# Shaping a minibinder for a NifU N-terminal domain

How can one small protein complement a surface where nonpolar side chains, charges of both signs and exposed backbone lie side by side? That is the problem posed by this site on a bacterial NIF system FeS cluster assembly NifU N-terminal domain-containing protein.

Target sequence: MLELNEKIKEHFRNPKNVGEIENPEGMGAINNPVCGDTTKLYLRIKNGVVEDAKFLSFGCAVTIASASVFTEKIKGKAISKLFLGTDEEIVQRLMSLIENELGEIPPIKLHCPPATVQVFLEAITGYIEKEGMIELGSRAKSLIPQISEYYKRGEEKE

Starting 64-residue minibinder: GRNYEMKAGELPDYTILEIIEPNKDKKTYRMKVKDKKTGEIKIKDIPEEEILDVKLNIIPKKEN

Structure prediction before any mutation:
């Protein structure tokens, strides 16, 4: 039996930002490489700021809650500020948007939040490249392989 | 109402056809389900803990 805290359950009962955005500035889709859950992410981006975010998902409670929290927390964020610091700091910042809000996630589900961060990086890369920001786009793309370490967190000591 | 729909996954004995509504106070979900052996369609209140690991298709509600 999977035991989840009340923060996760509330986002599962009442997920925020479910839907699509027509003609989005950023869009991505991912199958989680560990479990196969799917998430599609849609971003409205104006003047380098994520103005709105919506998602569709086929997944478990942790996948759905991760997308719900992430889309809530990413609204209002300037892309330039998200990409400050080292690669590790950037990935940790994006992960913290989920994990600070959801609290303790069972080890068997630690692979769920990384998929939401990865799909965001894919969606924002498309936007950045369309805007001609070549160096920032390359930076965003280079972070995607670093997500692979986060998928392994719950499984390393089996 | 909610502005999204949750469409069914699989329970051991039932296929979830529709999730009608959560009940936070009782920690249950009211569901329309189909019995896998008999094909009978019925409304059940399913404990929340039984569906946390079930994959659900979260999609927006269609406007009529």
């Amino acid at each position: 039996m999977l035991e989840l805290n009340e923060k996760i359950k509330e986002h599962f009962r009442n997920p925020k930002n479910v839907g699509e955005i027509e003609n989005p500035e950023g869009m991505g889709a991912i199958n989680n490489p560990v479990c196969g859950d799917t998430t599609k992410l849609y971003l409205r981006i104006k003047n380098g700021v994520v103005e709105d975010a919506k998602f569709l998902s086929f997944g478990c409670a942790v996948t759905i809650a991760s997308a719900s929290v992430f889309t809530e927390k990413i609204k209002g964020k300037a892309i330039s500020k998200l990409f400050l610091g080292t690669d590790e700091e950037i990935v940790q910042r994006l992960m913290s948007l989920i994990e600070n809000e959801l609290g303790e996630i069972p080890p068997i589900k630690l692979h769920c939040p990384p998929a939401t961060v990865q799909v965001f990086l894919e969606a924002i890369t498309g936007y950045i490249e369309k805007e001609g920001m070549i160096e920032l786009g390359s930076r965003a793309k280079s972070l995607i392989p670093q997500i692979s370490e986060y998928y392994k967190r719950g499984e390393e000591k089996e | 109402g909610r502005n999204y729909e949750m469409k069914a996954g699989e329970l051991p004995d039932y296929t979830i056809l529709e999730i009608i509504e959560p009940n936070k106070d009782k920690k249950t979900y009211r569901m329309k389900v189909k019995d896998k052996k008999t094909g009978e369609i019925k409304i059940k209140d399913i404990p929340e803990e039984e569906i946390l690991d079930v994959k659900l298709n979260i999609i927006p509600k269609k406007e009529n």

All structures and outcomes here are computed, not measured, with binding predicted from how a model scores the interface. Each variant mutates the current lead, the best binder so far, and is compared with it.

## 1. D53F and V54M

What do the bulkier, nonpolar side chains of D53F and V54M do in a binder loop?

Result: The pair is predicted to be deleterious. Binder D53 touches target L2 and forms a salt bridge with target K109, while binder V54 only grazes the target. Losing the bridge may matter, but the variant has no reliable pose to inspect.

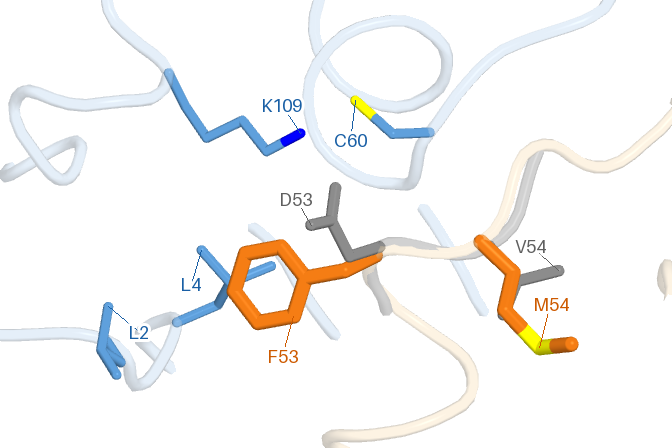
D53F and V54M, with old side chains gray and new ones orange, beside target L2, L4, C60 and K109 in blue. The close-ups each come from a single predicted structure, whose polar contacts are dashed; the discussion ignores those that don't recur across predictions.

## 2. K55D and L56M

How does the loop charge reversal K55D fare alongside L56M in strand 5?

Result: The variant is less likely to bind, by the model. Binder K55 pairs with target D37 and hydrogen-bonds to the backbone of target C35, while binder L56 rests on target F12. The new placement is uncertain, though an aspartate facing target D37 would plausibly be repelled.

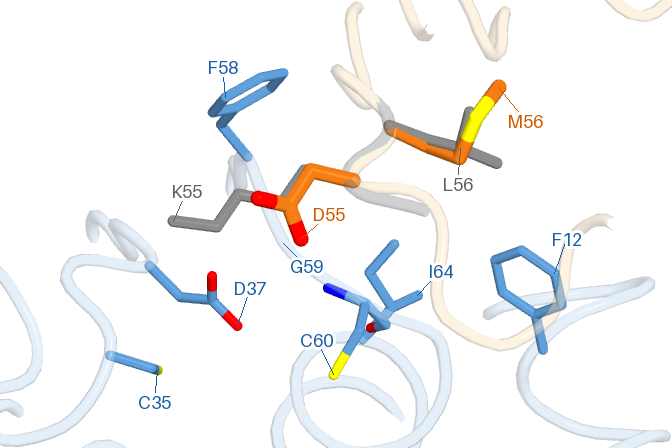
K55D and L56M near target F12, C35, D37 and G59.

## 3. A8G and N57L

What happens when A8G trims strand 1 and N57L replaces an amide in strand 5?

Result: The change is computed to be strongly favorable, and the variant becomes the current lead. Binder position 8 makes no lasting target contact either way. Binder position 57 lies against target F58 before and after, and leucine probably suits that ring better than polar asparagine. Binder M6 also shifts from target P15 to F12, and neither mutation can take sole credit.

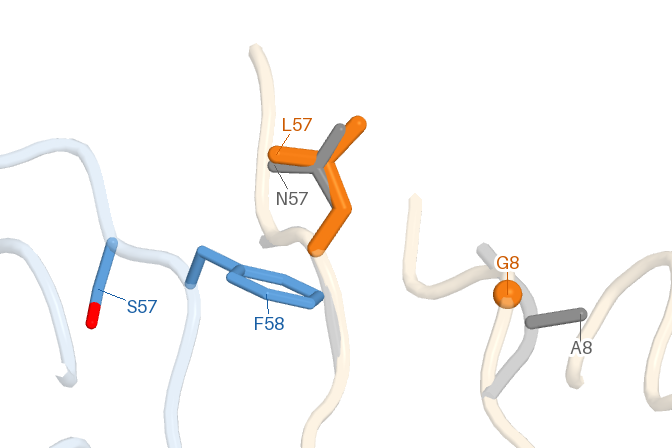
N57L and A8G, shown with target S57 and F58.

## 4. K24E and Y29W

Does it matter if K24E reverses a loop charge and Y29W enlarges a ring in strand 3?

Result: The pair is predicted to be neutral and is not kept. Both positions still touch target R13, and the tryptophan still meets target F12. The salt bridge to target E10 disappears, but binder K27 gains one with target E6, perhaps compensating.

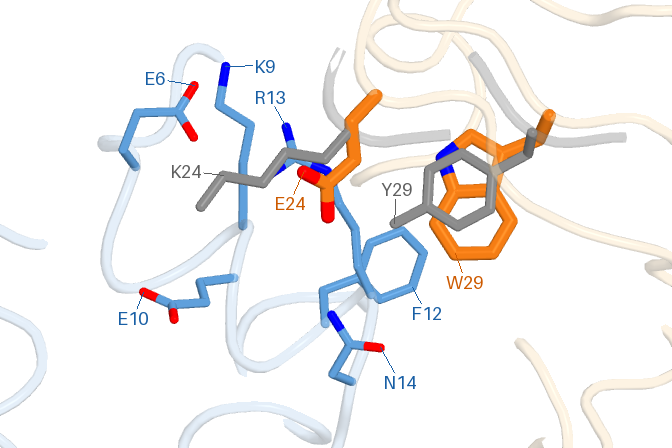
K24E and Y29W near target E6, E10, F12 and R13.

## 5. E48K and I59Y

What follows from E48K in a loop together with I59Y in strand 5?

Result: The variant is far inferior by the score, and the model cannot place it confidently. In the current lead, binder E48 forms a salt bridge with target R13, while binder I59 only skims target V18 and L56. Repulsion between the new lysine and that arginine is a reasonable suspect.

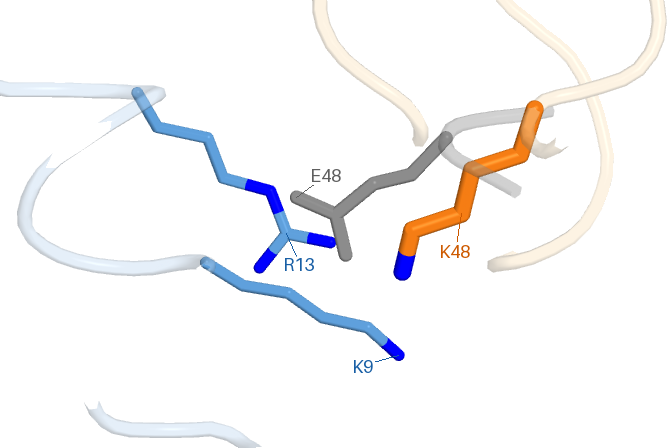
E48K beside target K9 and R13.

## 6. N3H and D53P

How do the binder's loops respond to N3H and D53P?

Result: The mutations are computed to be unfavorable. Binder position 3 loses only a faint contact with target V18. Proline at 53 gives up the salt bridge with target K109 and hardly reaches target L2, which seems the likelier cost.

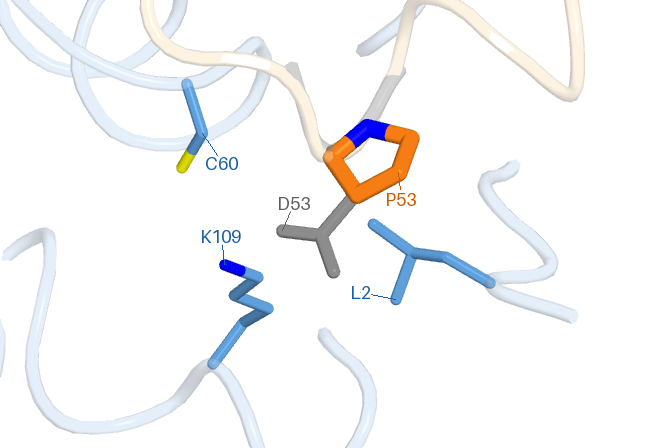
D53P beside target L2, C60 and K109.

## 7. L57T and I58Y

What if L57T and I58Y put two hydroxyl groups on strand 5?

Result: The pair is predicted to be strongly deleterious. Threonine barely reaches target F58, where leucine fits closely. Tyrosine keeps the backbone hydrogen bond to target S57 but trades target V18 for F12. Poorer nonpolar packing at either position could explain the drop.

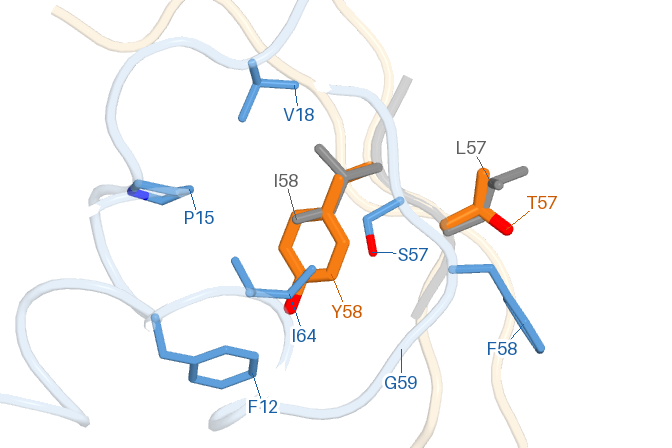
I58Y and L57T near target F12, V18, F58 and I64.

## 8. Y29F and L56V

What comes of removing a hydroxyl in strand 3 with Y29F and shortening a strand 5 side chain with L56V?

Result: This variant is superior by the score and becomes the current lead. Both positions still touch target F12, and the backbone hydrogen bond to target G59 persists. Elsewhere, binder P60 gains contact with target E20. Valine's preference for strands or phenylalanine's greater hydrophobicity may help, but the contacts do not settle it.

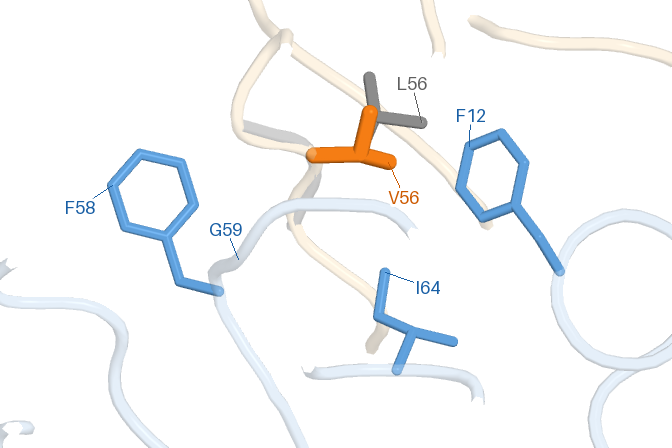
L56V beside target F12, F58, G59 and I64.

## 9. D53E, K55I and I58Q

How do the loop mutations D53E and K55I combine with I58Q in strand 5?

Result: By the model, binding is much less likely, and no dependable pose emerges. Isoleucine cannot reproduce the salt bridge from binder K55 to target D37, and glutamine puts a polar group where binder I58 meets target V18 and I64. Either may hurt, as may a longer acid opposite target K109.

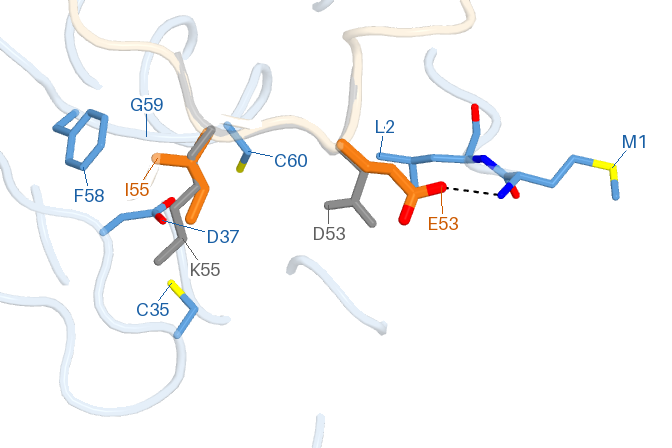
K55I and D53E near target L2, C35, D37 and F58.

## 10. K24E and D53N

What happens in the loops when K24E is paired with D53N?

Result: The combination is computed to be unfavorable. Binder E24 hydrogen-bonds to target N14 but sits near the like charge of target E10. At binder position 53, the salt bridge with target K109 becomes a hydrogen bond. Since K24E is tolerated in variant 4, suspicion leans toward D53N.

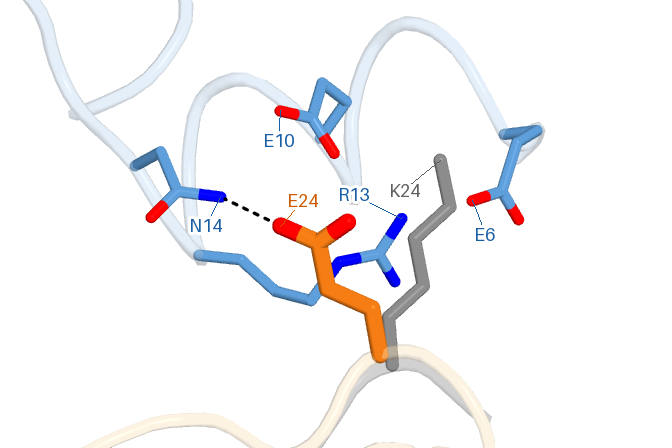
K24E beside target E6, E10, R13 and N14.

## 11. E48G and L52G

What is the effect of removing two loop side chains with E48G and L52G?

Result: The effect is predicted to be strongly deleterious, with the pose left unresolved. Binder E48 bridges to target K9 and R13, and binder L52 nestles among target L4, K9, F12 and A61. Glycine can supply none of these side-chain contacts and probably loosens the loop.

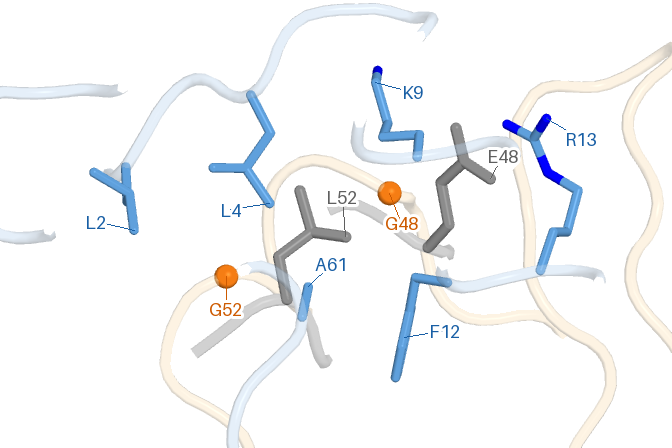
L52G and E48G near target L4, K9, F12, R13 and A61.

## 12. R2D, E48Q and L52I

How does the charge reversal R2D fare with the subtler loop mutations E48Q and L52I?

Result: By the score, this variant is far inferior, and its placement is unreliable. Binder R2 normally hydrogen-bonds to the backbone of target R13. Aspartate lacks that side-chain donor, glutamine cannot form salt bridges, and isoleucine branches differently from leucine, so any of the three could contribute.

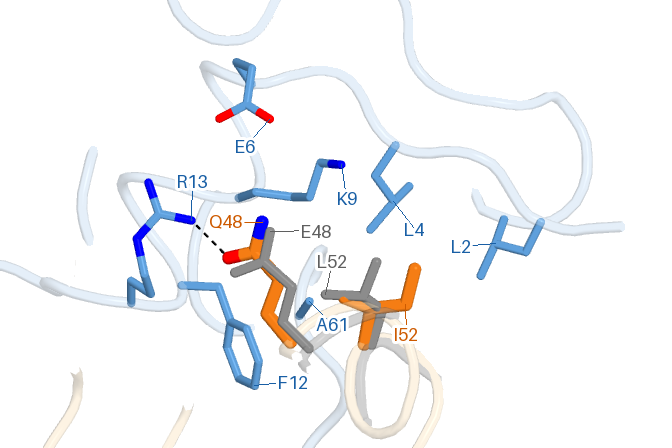
L52I and E48Q near target L4, K9, F12 and R13.

## 13. M6T and L52M

What do M6T in strand 1 and L52M in a loop do together?

Result: They are computed to be strongly unfavorable. Threonine loses the contact that binder M6 makes with target F12. Binder M52 keeps most of leucine's partners but no longer touches target K9. Both losses may weaken packing around the target's aromatic ring.

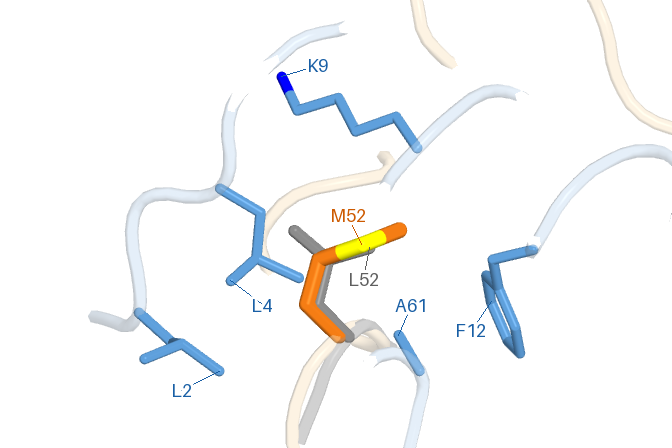
L52M beside target L4, K9, F12 and A61.

## 14. N3D and I58V

Does the interface register N3D in a loop and I58V in strand 5?

Result: The variant is about as likely to bind, by the model, so the current lead stays. Binder D3 has no stable target contact. Valine retains the packing against target V18 and I64 and the backbone bond to target S57, suggesting that isoleucine's extra carbon is dispensable.

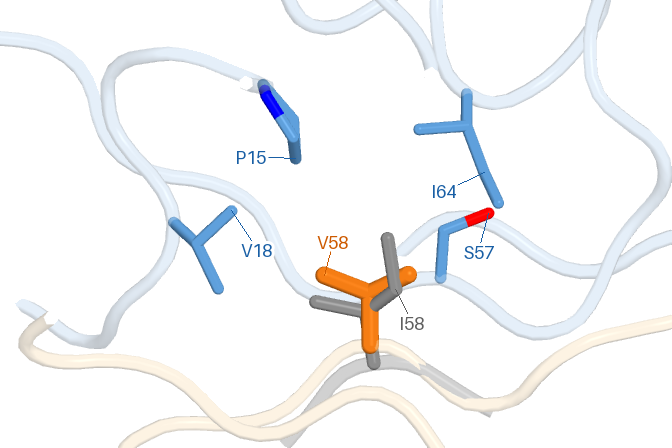
I58V beside target P15, V18, S57 and I64.

## 15. V54I, V56L and I59R

What if V54I, V56L and I59R enlarge side chains in and just before strand 5?

Result: The set is predicted to be deleterious. Binder positions 54 and 59 remain marginal, and leucine at 56 has the same target partners as valine, F12 and G59. The contacts explain little, although a preference for valine at 56 would agree with variant 8.

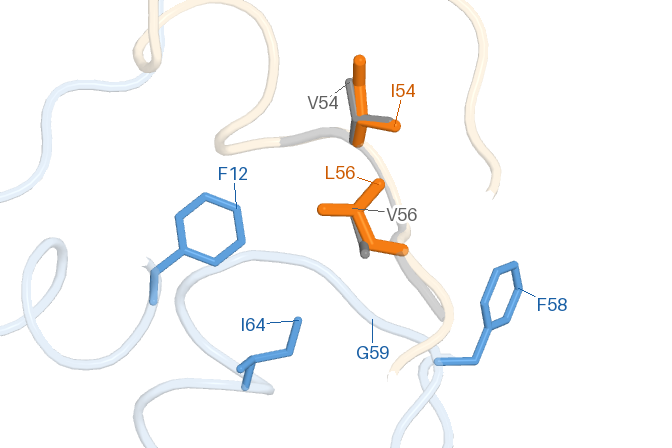
V56L and V54I near target F12, F58, G59 and I64.

## 16. M6E and V54K

How are new charges received, with M6E in strand 1 and V54K in a loop?

Result: The model rates binding as much less likely. Binder K54 stays peripheral, but binder position 6 loses target F12, and binder Y4 loses target P15 and V18. As in variant 13, a polar residue at 6 may undermine the nonpolar contacts of strand 1.

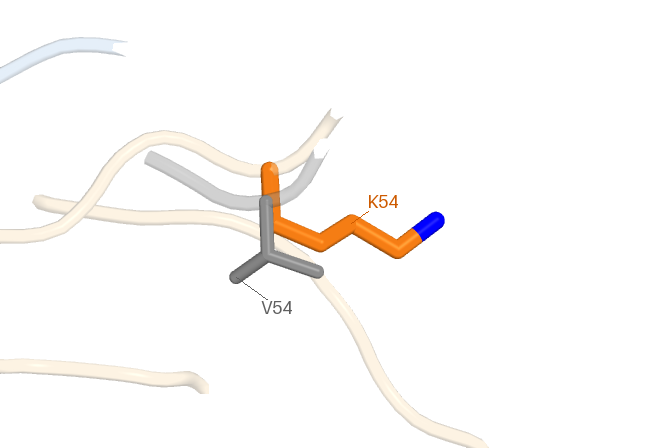
V54K, with no target residue close enough to be drawn.

## 17. E5V, K27Q and I58V

What happens when I58V joins E5V in strand 1 and K27Q in strand 3?

Result: The trio is predicted to be beneficial and gives the new current lead. Binder K27 sits near the like charge of target K9, so glutamine plausibly relieves repulsion. Binder position 5 has no steady target contact, position 58 keeps its partners, and binder P60 gains target G19. Variant 14 hints that I58V matters least, but no mutation is isolated.

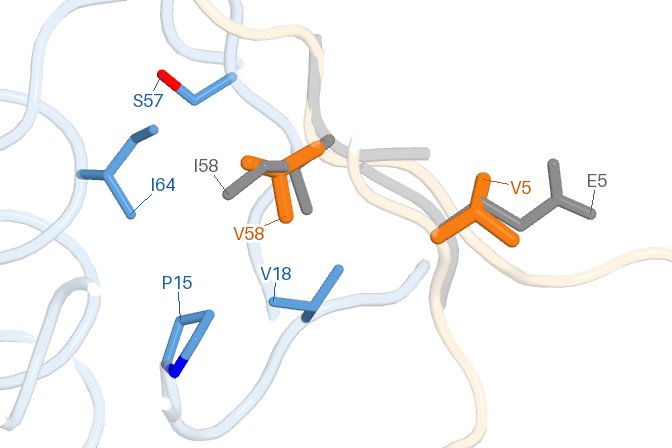
I58V and E5V, shown with target P15, V18, S57 and I64.

## 18. N3I, Y4E and L57F

How do N3I in a loop, Y4E in strand 1 and L57F in strand 5 play out?

Result: They are computed to be strongly unfavorable. Binder position 3 loses only a glancing contact, position 4 still meets target P15 and V18, and position 57 still meets target F58. Lost contacts hardly explain the drop, though glutamate against nonpolar residues may be costly, and phenylalanine may fit less well than leucine.

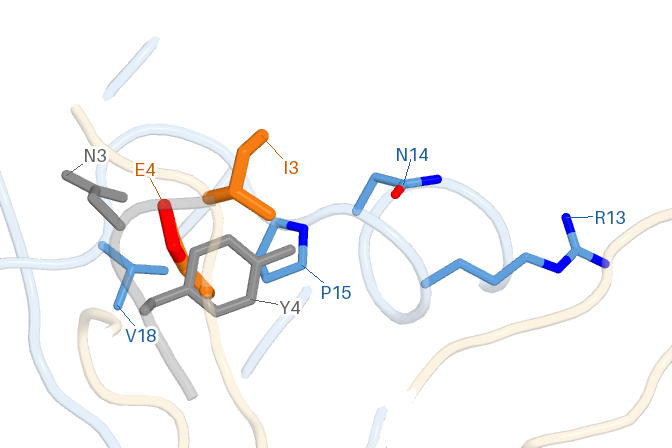
Y4E and N3I near target R13, N14, P15 and V18.

## What this target wants from a binder

The best design overall is variant 17, which carries E5V, A8G, K27Q, Y29F, L56V, N57L and I58V. It is far superior to the start by the score, and its interface is predicted with confidence.

Final sequence: GRNYVMKGGELPDYTILEIIEPNKDKQTFRMKVKDKKTGEIKIKDIPEEEILDVKVLVIPKKEN

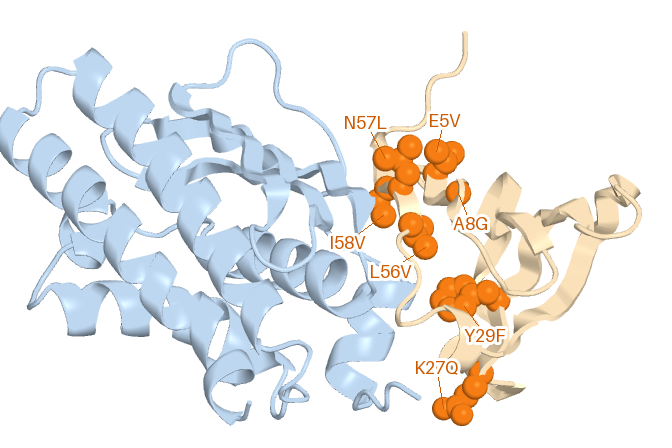
The final complex, with the target pale blue, the binder pale orange and side chains that differ from the start as orange spheres.

Because every variant combines mutations, the preferences of single positions are inferences. The predictions favor a binder strand whose backbone at 56 and 58 hydrogen-bonds to target G59 and S57. Its side chains are preferably aliphatic: valine at 56, leucine at 57 against target F58, and valine or isoleucine at 58 against target V18 and I64.

They also favor nonpolar cover for target F12, supplied by binder M6, F29, I51 and L52, with binder Y4 lying on target P15 and V18. Complementary charges complete the interface: binder E48 facing target K9 and R13, binder D53 facing target K109, and binder K55 facing target D37. An uncharged residue appears to suit binder position 27, near target K9.

The predictions disfavor removing or reversing the charges at binder positions 48, 53 and 55, replacing the leucine at 52, and substituting charged or polar side chains at 4, 6, 57 or 58.